# A minibinder against an exposed strand of a secretion chaperone

The target was a type III secretion system chaperone from Pseudomonadota, a kind of protein that escorts others to the bacterial secretion apparatus.

Target sequence: MDVHTLISLFGERSGVPLALSDAGTLALQFADGVVLNLENAEQDGALHLYVVVGEDPHEDDARLLAYSAMLQANVFCHETAGGTLGLDDSTGDLMLTRRIDLAVADVEYLSEAIEMLVAAAGQWKTRLSAPMEAEDSVPMRAIEPSEQSQFSLRA

Its site ran from a helix end (E12 to S14) through a loop (G15 to S21) to a strand (L26 to F30) and the following residue, A31. The binder, of 65 residues, paired its fourth strand with that strand and laid its helix against the loop.

Starting design: SPRERVAEIVAEQYKKNPDAKVSIEDEEIDGEPVIVATMEDEDGNEFELIIDEDGNQWYVLRKRR

The predicted pose of the binder on its target:
């Protein structure tokens, strides 16, 4: 399905006039504070979904624990909602990502994929930020490309 | 331009819901100018649409009644 049509149809389910930016991107902040990013990759037959689920820890012990949990989950997509956990080294963001194949996706497929990914991302935000969540609950945002966590999310 | 883009999206929504309450404000986030449109329909569904000077755009989905 055409990516713009697919995004528009998904927005209609929620009464929201969703459109990709001129750069082919879009961010959705849900009521629970999860921010879903959508990126057009139509040249690759895809729509990319991703959520920032944490920051790369600065302590080696914490990094080992986080990376081990993420790597284990990726082996058989355990609790990743068909996505992949990773690190964006340029930003220091820990991310849950999923590729949507535009050749087979319709609005029901996308809606289910988003629902599952957002739920999994919420769980991973808790798991990956346990020490940081107790001290510094700065919401993650995906709308500023240079640093996804700079903006405060509106409650 | 960000204001023109916001106006296009708002106009499309207004066709579907002519009684929607809309406000458009010039705001600043971290020193960067943004345009914020707040929309609420008759059923109490609301969202914000935010577009910055670089063309990044995001929606804040608030609540539904």
């Amino acid at each position: 399905m055409d990516v713009h049509t697919l995004i528009s149809l998904f927005g209609e389910r929620s009464g929201v006039p969703l459109a990709l930016s001129d750069a082919g991107t879009l961010a959705l902040q849900f009521a629970d504070g999860v921010v879903l990013n959508l990126e057009n990759a139509e040249q690759d037959g895809a729509l990319h979904l991703y959520v920032v689920v944490g920051e790369d820890p600065h302590e080696d012990d914490a990094r080992l624990l986080a990376y081990s949990a993420m790597l284990q989950a990726n082996v058989f997509c355990h609790e990743t909602a068909g996505g992949t956990l990773g690190l964006d080294d340029s930003t220091g963001d820990l991310m849950l990502t999923r590729r949507i194949d535009l050749a087979v996706a319709d609005v029901e497929y996308l809606s289910e994929a988003i629902e599952m990914l957002v739920a999994a991302a919420g769980q991973w935000k808790t798991r990956l930020s346990a020490p940081m969540e107790a001290e510094d609950s700065v919401p993650m945002r995906a709308i500023e490309p240079s640093e996804q966590s700079q903006f405060s999310l509106r409650a | 331009s960000p204001r023109e883009r916001v106006a296009e999206i708002v106009a499309e929504q207004y066709k579907k819901n002519p009684d929607a309450k809309v406000s458009i404000e010039d705001e600043e986030i971290d020193g960067e100018p943004v345009i914020v449109a707040t929309m609420e329909d008759e059923d109490g569904n609301e969202f914000e649409l935010i577009i910055d000077e670089d063309g990044n755009q995001w929606y804040v989905l608030r609540k539904r009644r």

Every structure and outcome here came from computational prediction, not experiment. Mutations always refer to the binder, and each mutant was made from, and compared with, the best design so far.

## The paired strand and its neighbours

The first mutant was I29→Y/V60→I. I29 had no steady target contact, while V60 rested on target Q29. Computed binding went down. The mutant could not be placed with confidence, leaving it unclear which larger side chain was responsible.

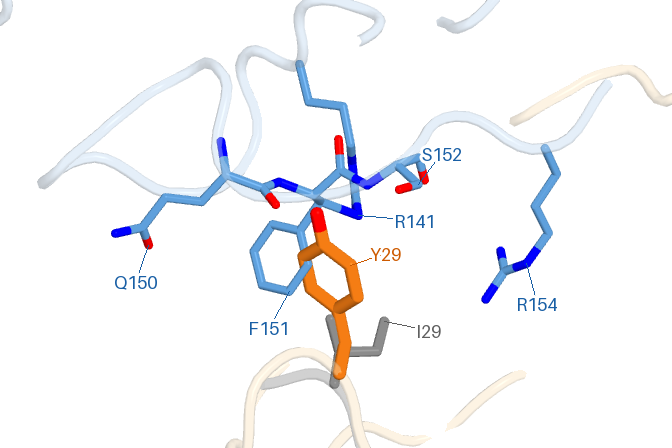
I29→Y laid onto the earlier pose near target R141, Q150 and F151, with the old side chain gray, the new one orange and target residues blue. Throughout, dashed lines are the polar contacts of just the one model drawn; the text goes by what most predictions agree on, which may be fewer bonds.

In I9→F/F47→Y/Y59→W, all the altered residues had touched target P17. F47 also met target V16, and Y59 lay against the target's V16, L18, L26 and L28 while hydrogen-bonding to its loop and strand backbone. Predicted binding was weaker, with no reliable pose. Enlarging these residues together may have crowded the loop.

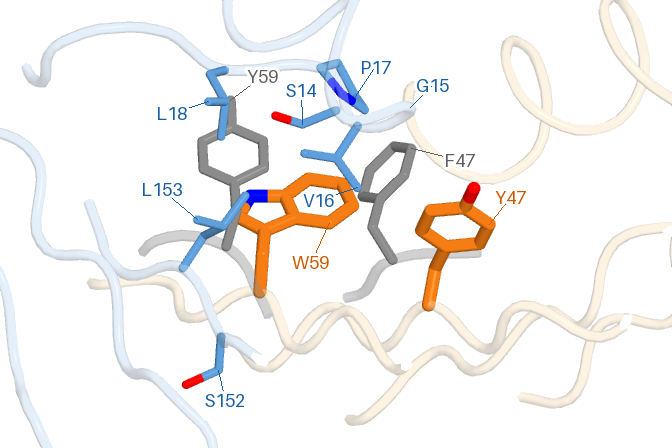
Y59→W and F47→Y beside target S14 to L18.

## The loop beyond the paired strand

K63→P replaced a lysine with no lasting hold on the target. Computed binding went up, and the mutation was kept. The pose shifted and P63 settled against target A31. Proline probably offered this small nonpolar neighbour a compact surface while stiffening the binder's loop.

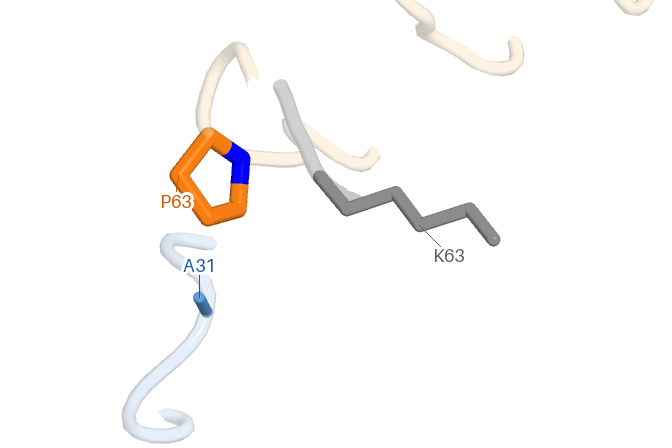
K63→P beside target A31.

Neither residue changed in E32→R/R62→P had a steady target contact. Predicted binding was stronger, so both mutations were carried forward. In the adjusted pose R32 still made no contact and P62 only grazed target A31. Further loop stiffening was plausible, but neither mutation was tested alone.

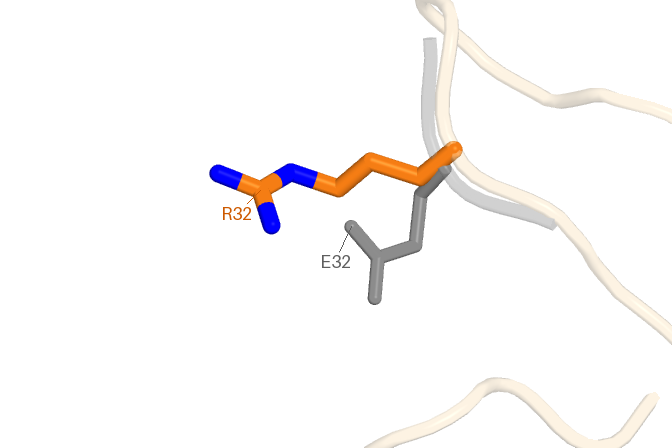
E32→R, with the earlier binder laid onto the mutant's pose and no target residue close enough to draw.

## The rim and the nonpolar patch within it

E48→T altered a residue on the binder's third strand that made no regular contact with the target. Computed binding fell sharply. T48 made none either, but the pose moved and binder D52 met target L153. The contacts did not explain the loss; the glutamate may have mattered through its charge or through the binder's fold.

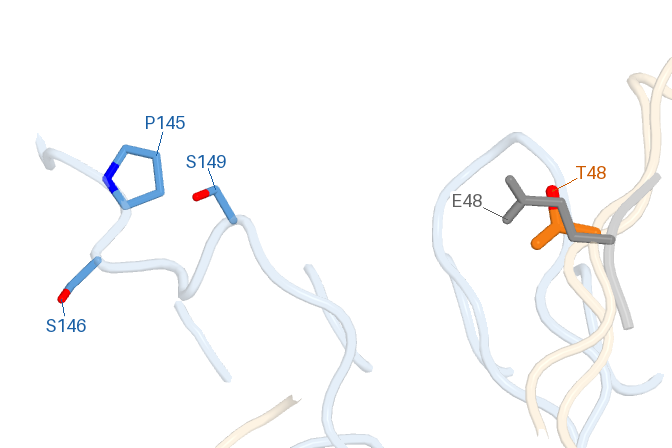
E48→T near target P145, S146 and S149.

K16→L removed a lysine that packed against target E12 and formed a salt bridge with it. Predicted binding was about the same, and K16 stayed. L16 touched target E12, G15, V16 and P17, while the shifted pose cost binder Q13 its hydrogen bond to target G15. New packing apparently balanced the lost polar contacts.

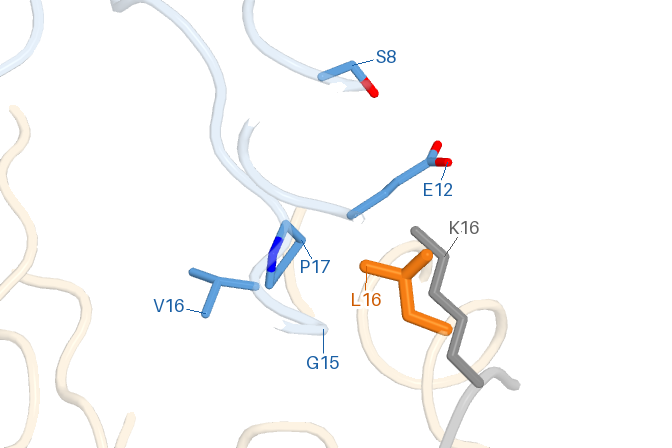
K16→L among target E12, G15, V16 and P17.

Next came L61→N/P63→Y. L61 had packed on target L28 and F30 and paired with the backbone of target Q29; P63 had rested on target A31. Predicted binding was far weaker, and no dependable pose emerged. A polar amide likely suited the greasy patch poorly, though losing the proline could also have contributed.

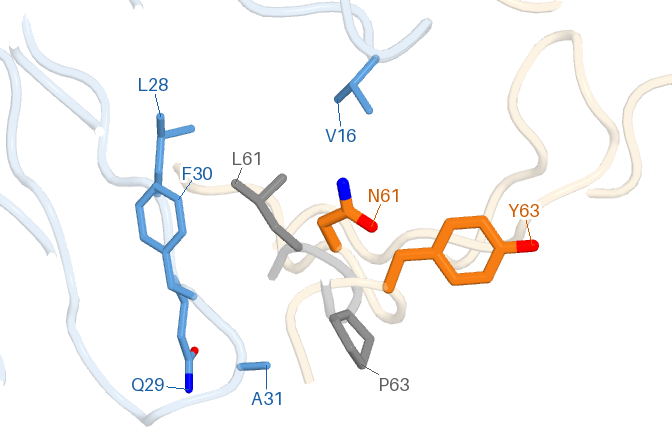
L61→N and P63→Y beside target V16 and L28 to A31.

Before R5→N/E42→T/E48→K, R5 hydrogen-bonded to the backbone of target L20, E42 touched target G15, and E48 had no steady partner. Computed binding dropped steeply. None of the replacements held a contact, and the binder shifted, losing the hydrogen bonds from Q13 to target G15 and from Y59 to target A19, along with P63's packing. Asparagine was probably too short to stand in for R5, and the charge at 48 was again disturbed.

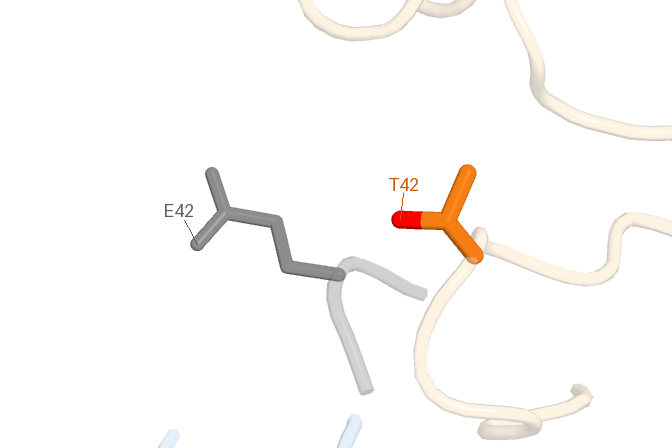
E42→T, with the earlier binder laid onto the mutant's pose and no target residue within drawing range.

I9→N/E48→Q changed an isoleucine lying on target P17 and the same non-contacting glutamate. Predicted binding was much weaker, and the placement was uncertain. Asparagine would cover a proline ring poorly, but every substitution at 48 had removed a negative charge and accompanied a large loss, so I9→N could not be singled out.

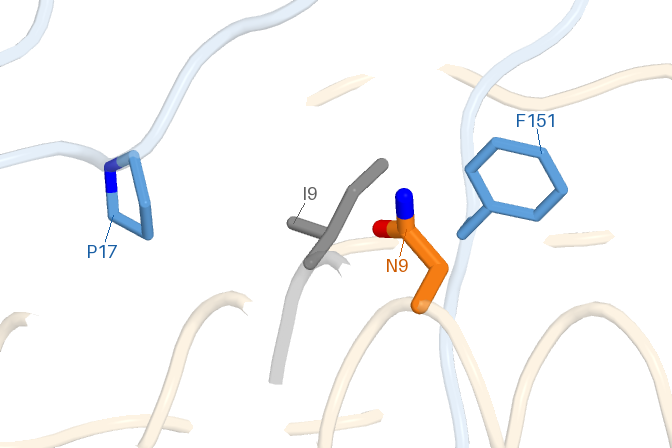
I9→N near target P17 and F151.

In Q13→K/I51→V/L61→F, Q13 had hydrogen-bonded to the backbone of target G15 and touched target P17, I51 had no steady contact, and L61 sat on target L28 and F30. Computed binding rose, and this became the best design so far. K13 preserved the glutamine's contacts and V51 made none. As the pose shifted, P63 left target A31, while F61 kept the leucine's contacts, reached target V16 and added a backbone hydrogen bond to target A31. The ring plausibly filled the patch better, although its effect was not isolated.

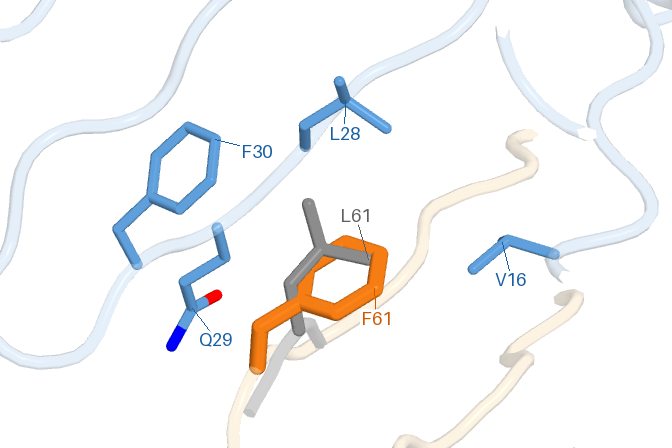
L61→F against target V16, L28, Q29 and F30.

## The groove between loop and strand

E12→G/Y59→F paired a change at binder E12, which had no steady contact, with one at the tyrosine bridging the target's loop and strand. Computed binding went down a long way, leaving no trustworthy pose. Phenylalanine lacks the hydroxyl that presumably bonded to the backbone of target P17 and A19, and glycine may also have loosened the binder's helix.

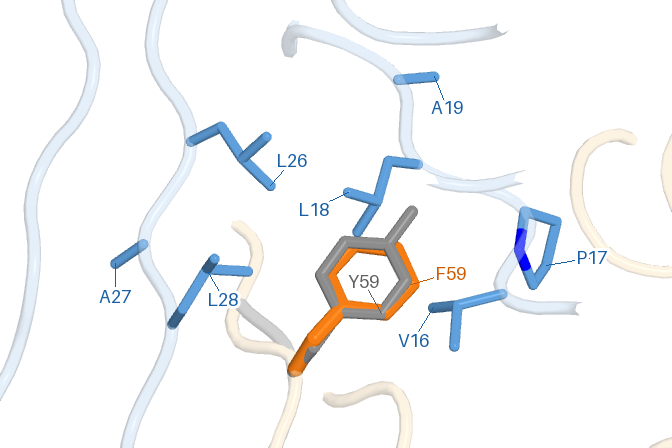
Y59→F laid onto the earlier pose, among target V16 to A19 and L26 to L28.

K16→L/W58→M/Y59→F changed that tyrosine again, along with K16, by then free of steady contacts, and W58, which lay on target A27. Predicted binding was far weaker. L16 held no contact, while M58 touched target A27, Q29 and V35. F59 kept the strand pairing but lost the hydrogen bonds to the loop and the packing on target P17 and L28. The binder moved, bringing F61 onto target F10 and S14 and P63 onto target V16, while R5, I9 and K13 lost contacts with the loop. The new packing seemingly could not replace that grip.

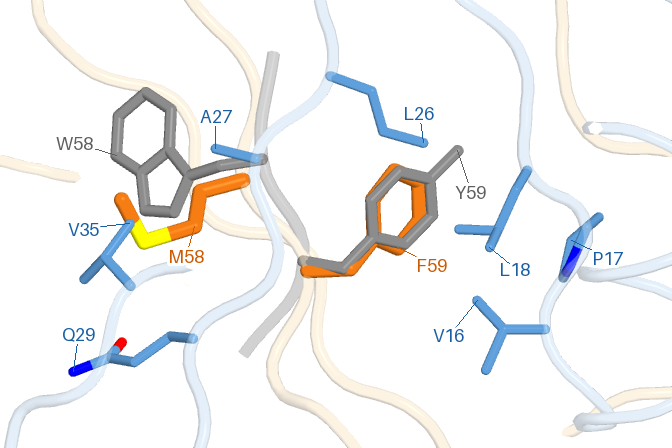
Y59→F and W58→M near target V16, P17, L18, A27, Q29 and V35.

I29→V/Q57→T/Y59→F involved the non-contacting I29, the bridging Y59, and Q57, which hydrogen-bonded to the backbone of target A19, touched target S21 and paired with target A27. Computed binding fell heavily, and the binder found no convincing position. The changes at 57 and 59 may each have removed a link to the loop backbone.

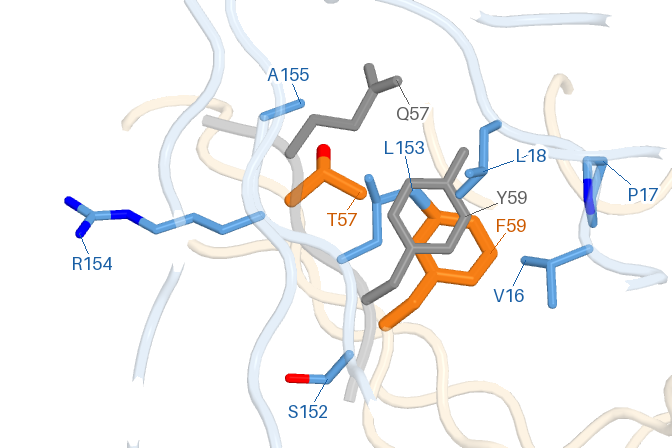
Y59→F and Q57→T near target V16 to L18 and S152 to A155.

In K16→L/I29→V/Y59→F, only the tyrosine had been in steady contact, spanning the target's loop and strand. Predicted binding was again much weaker, with the pose unresolved. Since K16→L alone had been neutral in an earlier design, the missing hydroxyl was the likeliest cause, though Y59→F was never tested by itself.

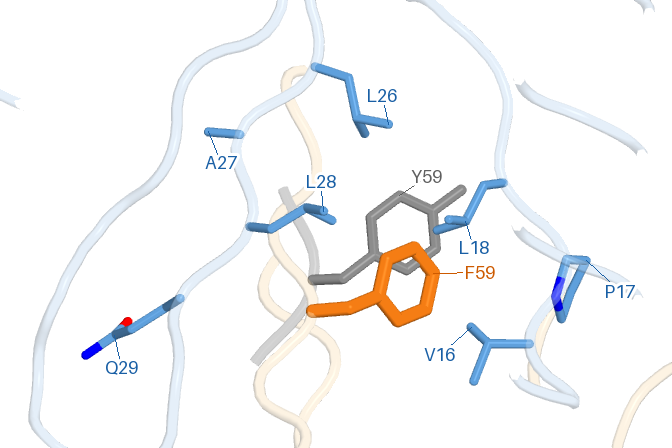
Y59→F between target V16 to L18 and L26 to Q29.

I9→N/E40→V/Y59→R replaced I9 on target P17, E40 at the very edge of target G15, and Y59 in the groove. The result was a large drop in computed binding and no credible pose. Arginine would bring a charge among the target's leucines, probably compounding the loss of nonpolar cover at 9.

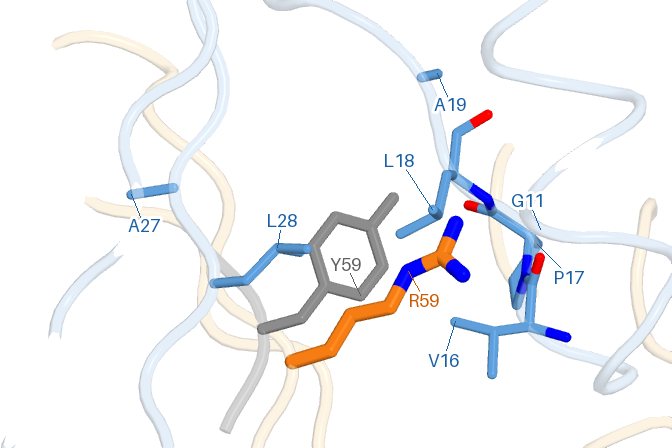
Y59→R laid onto the earlier pose, near target V16 to A19, A27 and L28.

## The flanks of the groove

With F47→L/Q57→T, the old residues had covered target V16 and P17 and reached target A19, S21 and A27, respectively. Predicted binding was greatly weakened, and no firm placement was found. Both side chains became smaller, perhaps leaving each end of the target loop less supported.

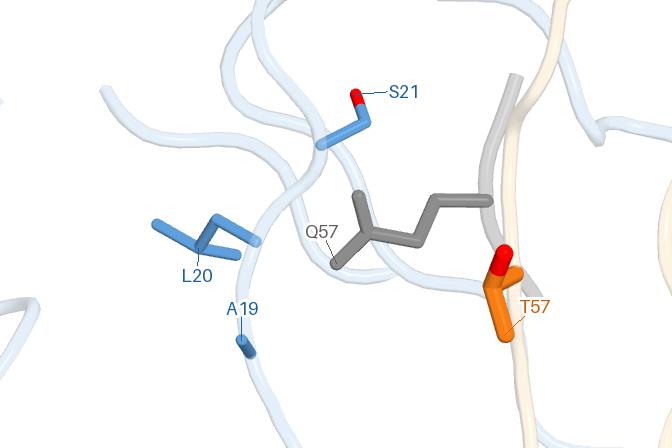
Q57→T beside target A19, L20 and S21.

Q57→T/W58→M changed the same glutamine and the tryptophan over target A27. Computed binding went far down. T57 retained only the backbone pairing with target A27, while M58 touched target A27, Q29 and V35. The binder shifted, with the same gains at F61 and P63 and losses at R5, I9 and K13 as in the earlier W58→M mutant. That shared mutation may therefore have driven the movement.

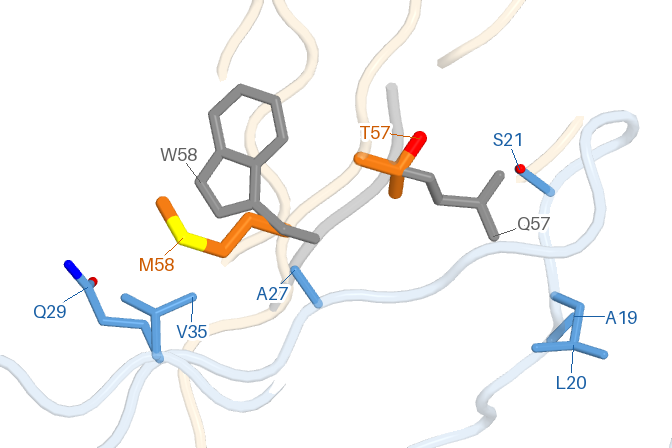
Q57→T and W58→M near target A19 to S21, A27, Q29 and V35.

F47→W/F61→W enlarged the rings on either side of target V16; F47 had also touched target P17, and F61 target L28 and F30. Predicted binding was far weaker, without a secure pose. One or both indoles may have been too bulky.

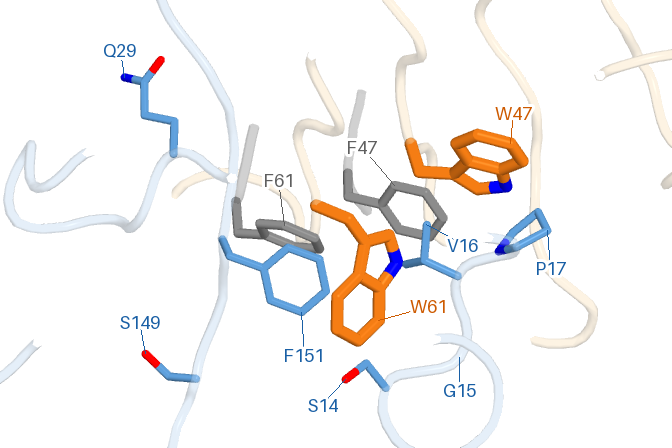
F61→W and F47→W around target S14 to P17 and Q29.

F61→Q alone removed the ring from target V16, L28 and F30. Computed binding dropped sharply, and the complex could no longer be modelled reliably. Together with the asparagine mutant, this suggested that the patch needed a nonpolar partner.

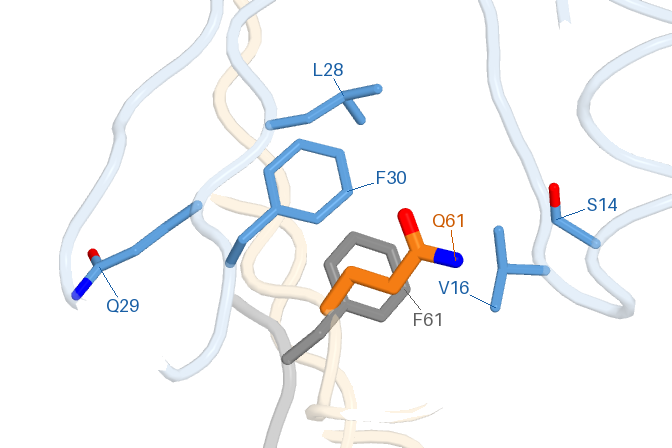
F61→Q near target V16, L28, Q29 and F30.

## What the site asks of a binder

The best design overall carried Q13→K/E32→R/I51→V/L61→F/R62→P/K63→P. Its predicted binding was far stronger than that of the starting design, and its interface was modelled with confidence.

Final design: SPRERVAEIVAEKYKKNPDAKVSIEDEEIDGRPVIVATMEDEDGNEFELIVDEDGNQWYVFPPRR

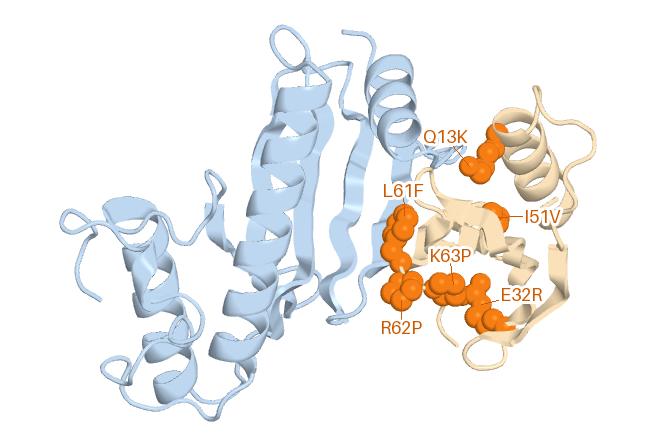
The final complex, with the target pale blue, the binder pale orange and side chains that differ from the start as orange spheres.

The predictions favored a binder strand paired with target A27, Q29 and A31, carrying side chains that also held the neighbouring loop. Tyrosine at 59 combined a ring for the nonpolar groove with a hydroxyl for the loop backbone. Position 61 needed a hydrophobic side chain, with phenylalanine in the best design and leucine tolerated. I9 and F47 covered target P17, W58 lay on target A27, and the long polar R5, K13 and Q57 reached the loop backbone, though evidence for these came from combined mutations. Prolines just beyond the strand were also favored.

The predictions argued against polar residues at 61, replacing Y59, shortening Q57, and adding bulk around target V16 and P17. They also argued for keeping E48, even though it made no steady contact with the target.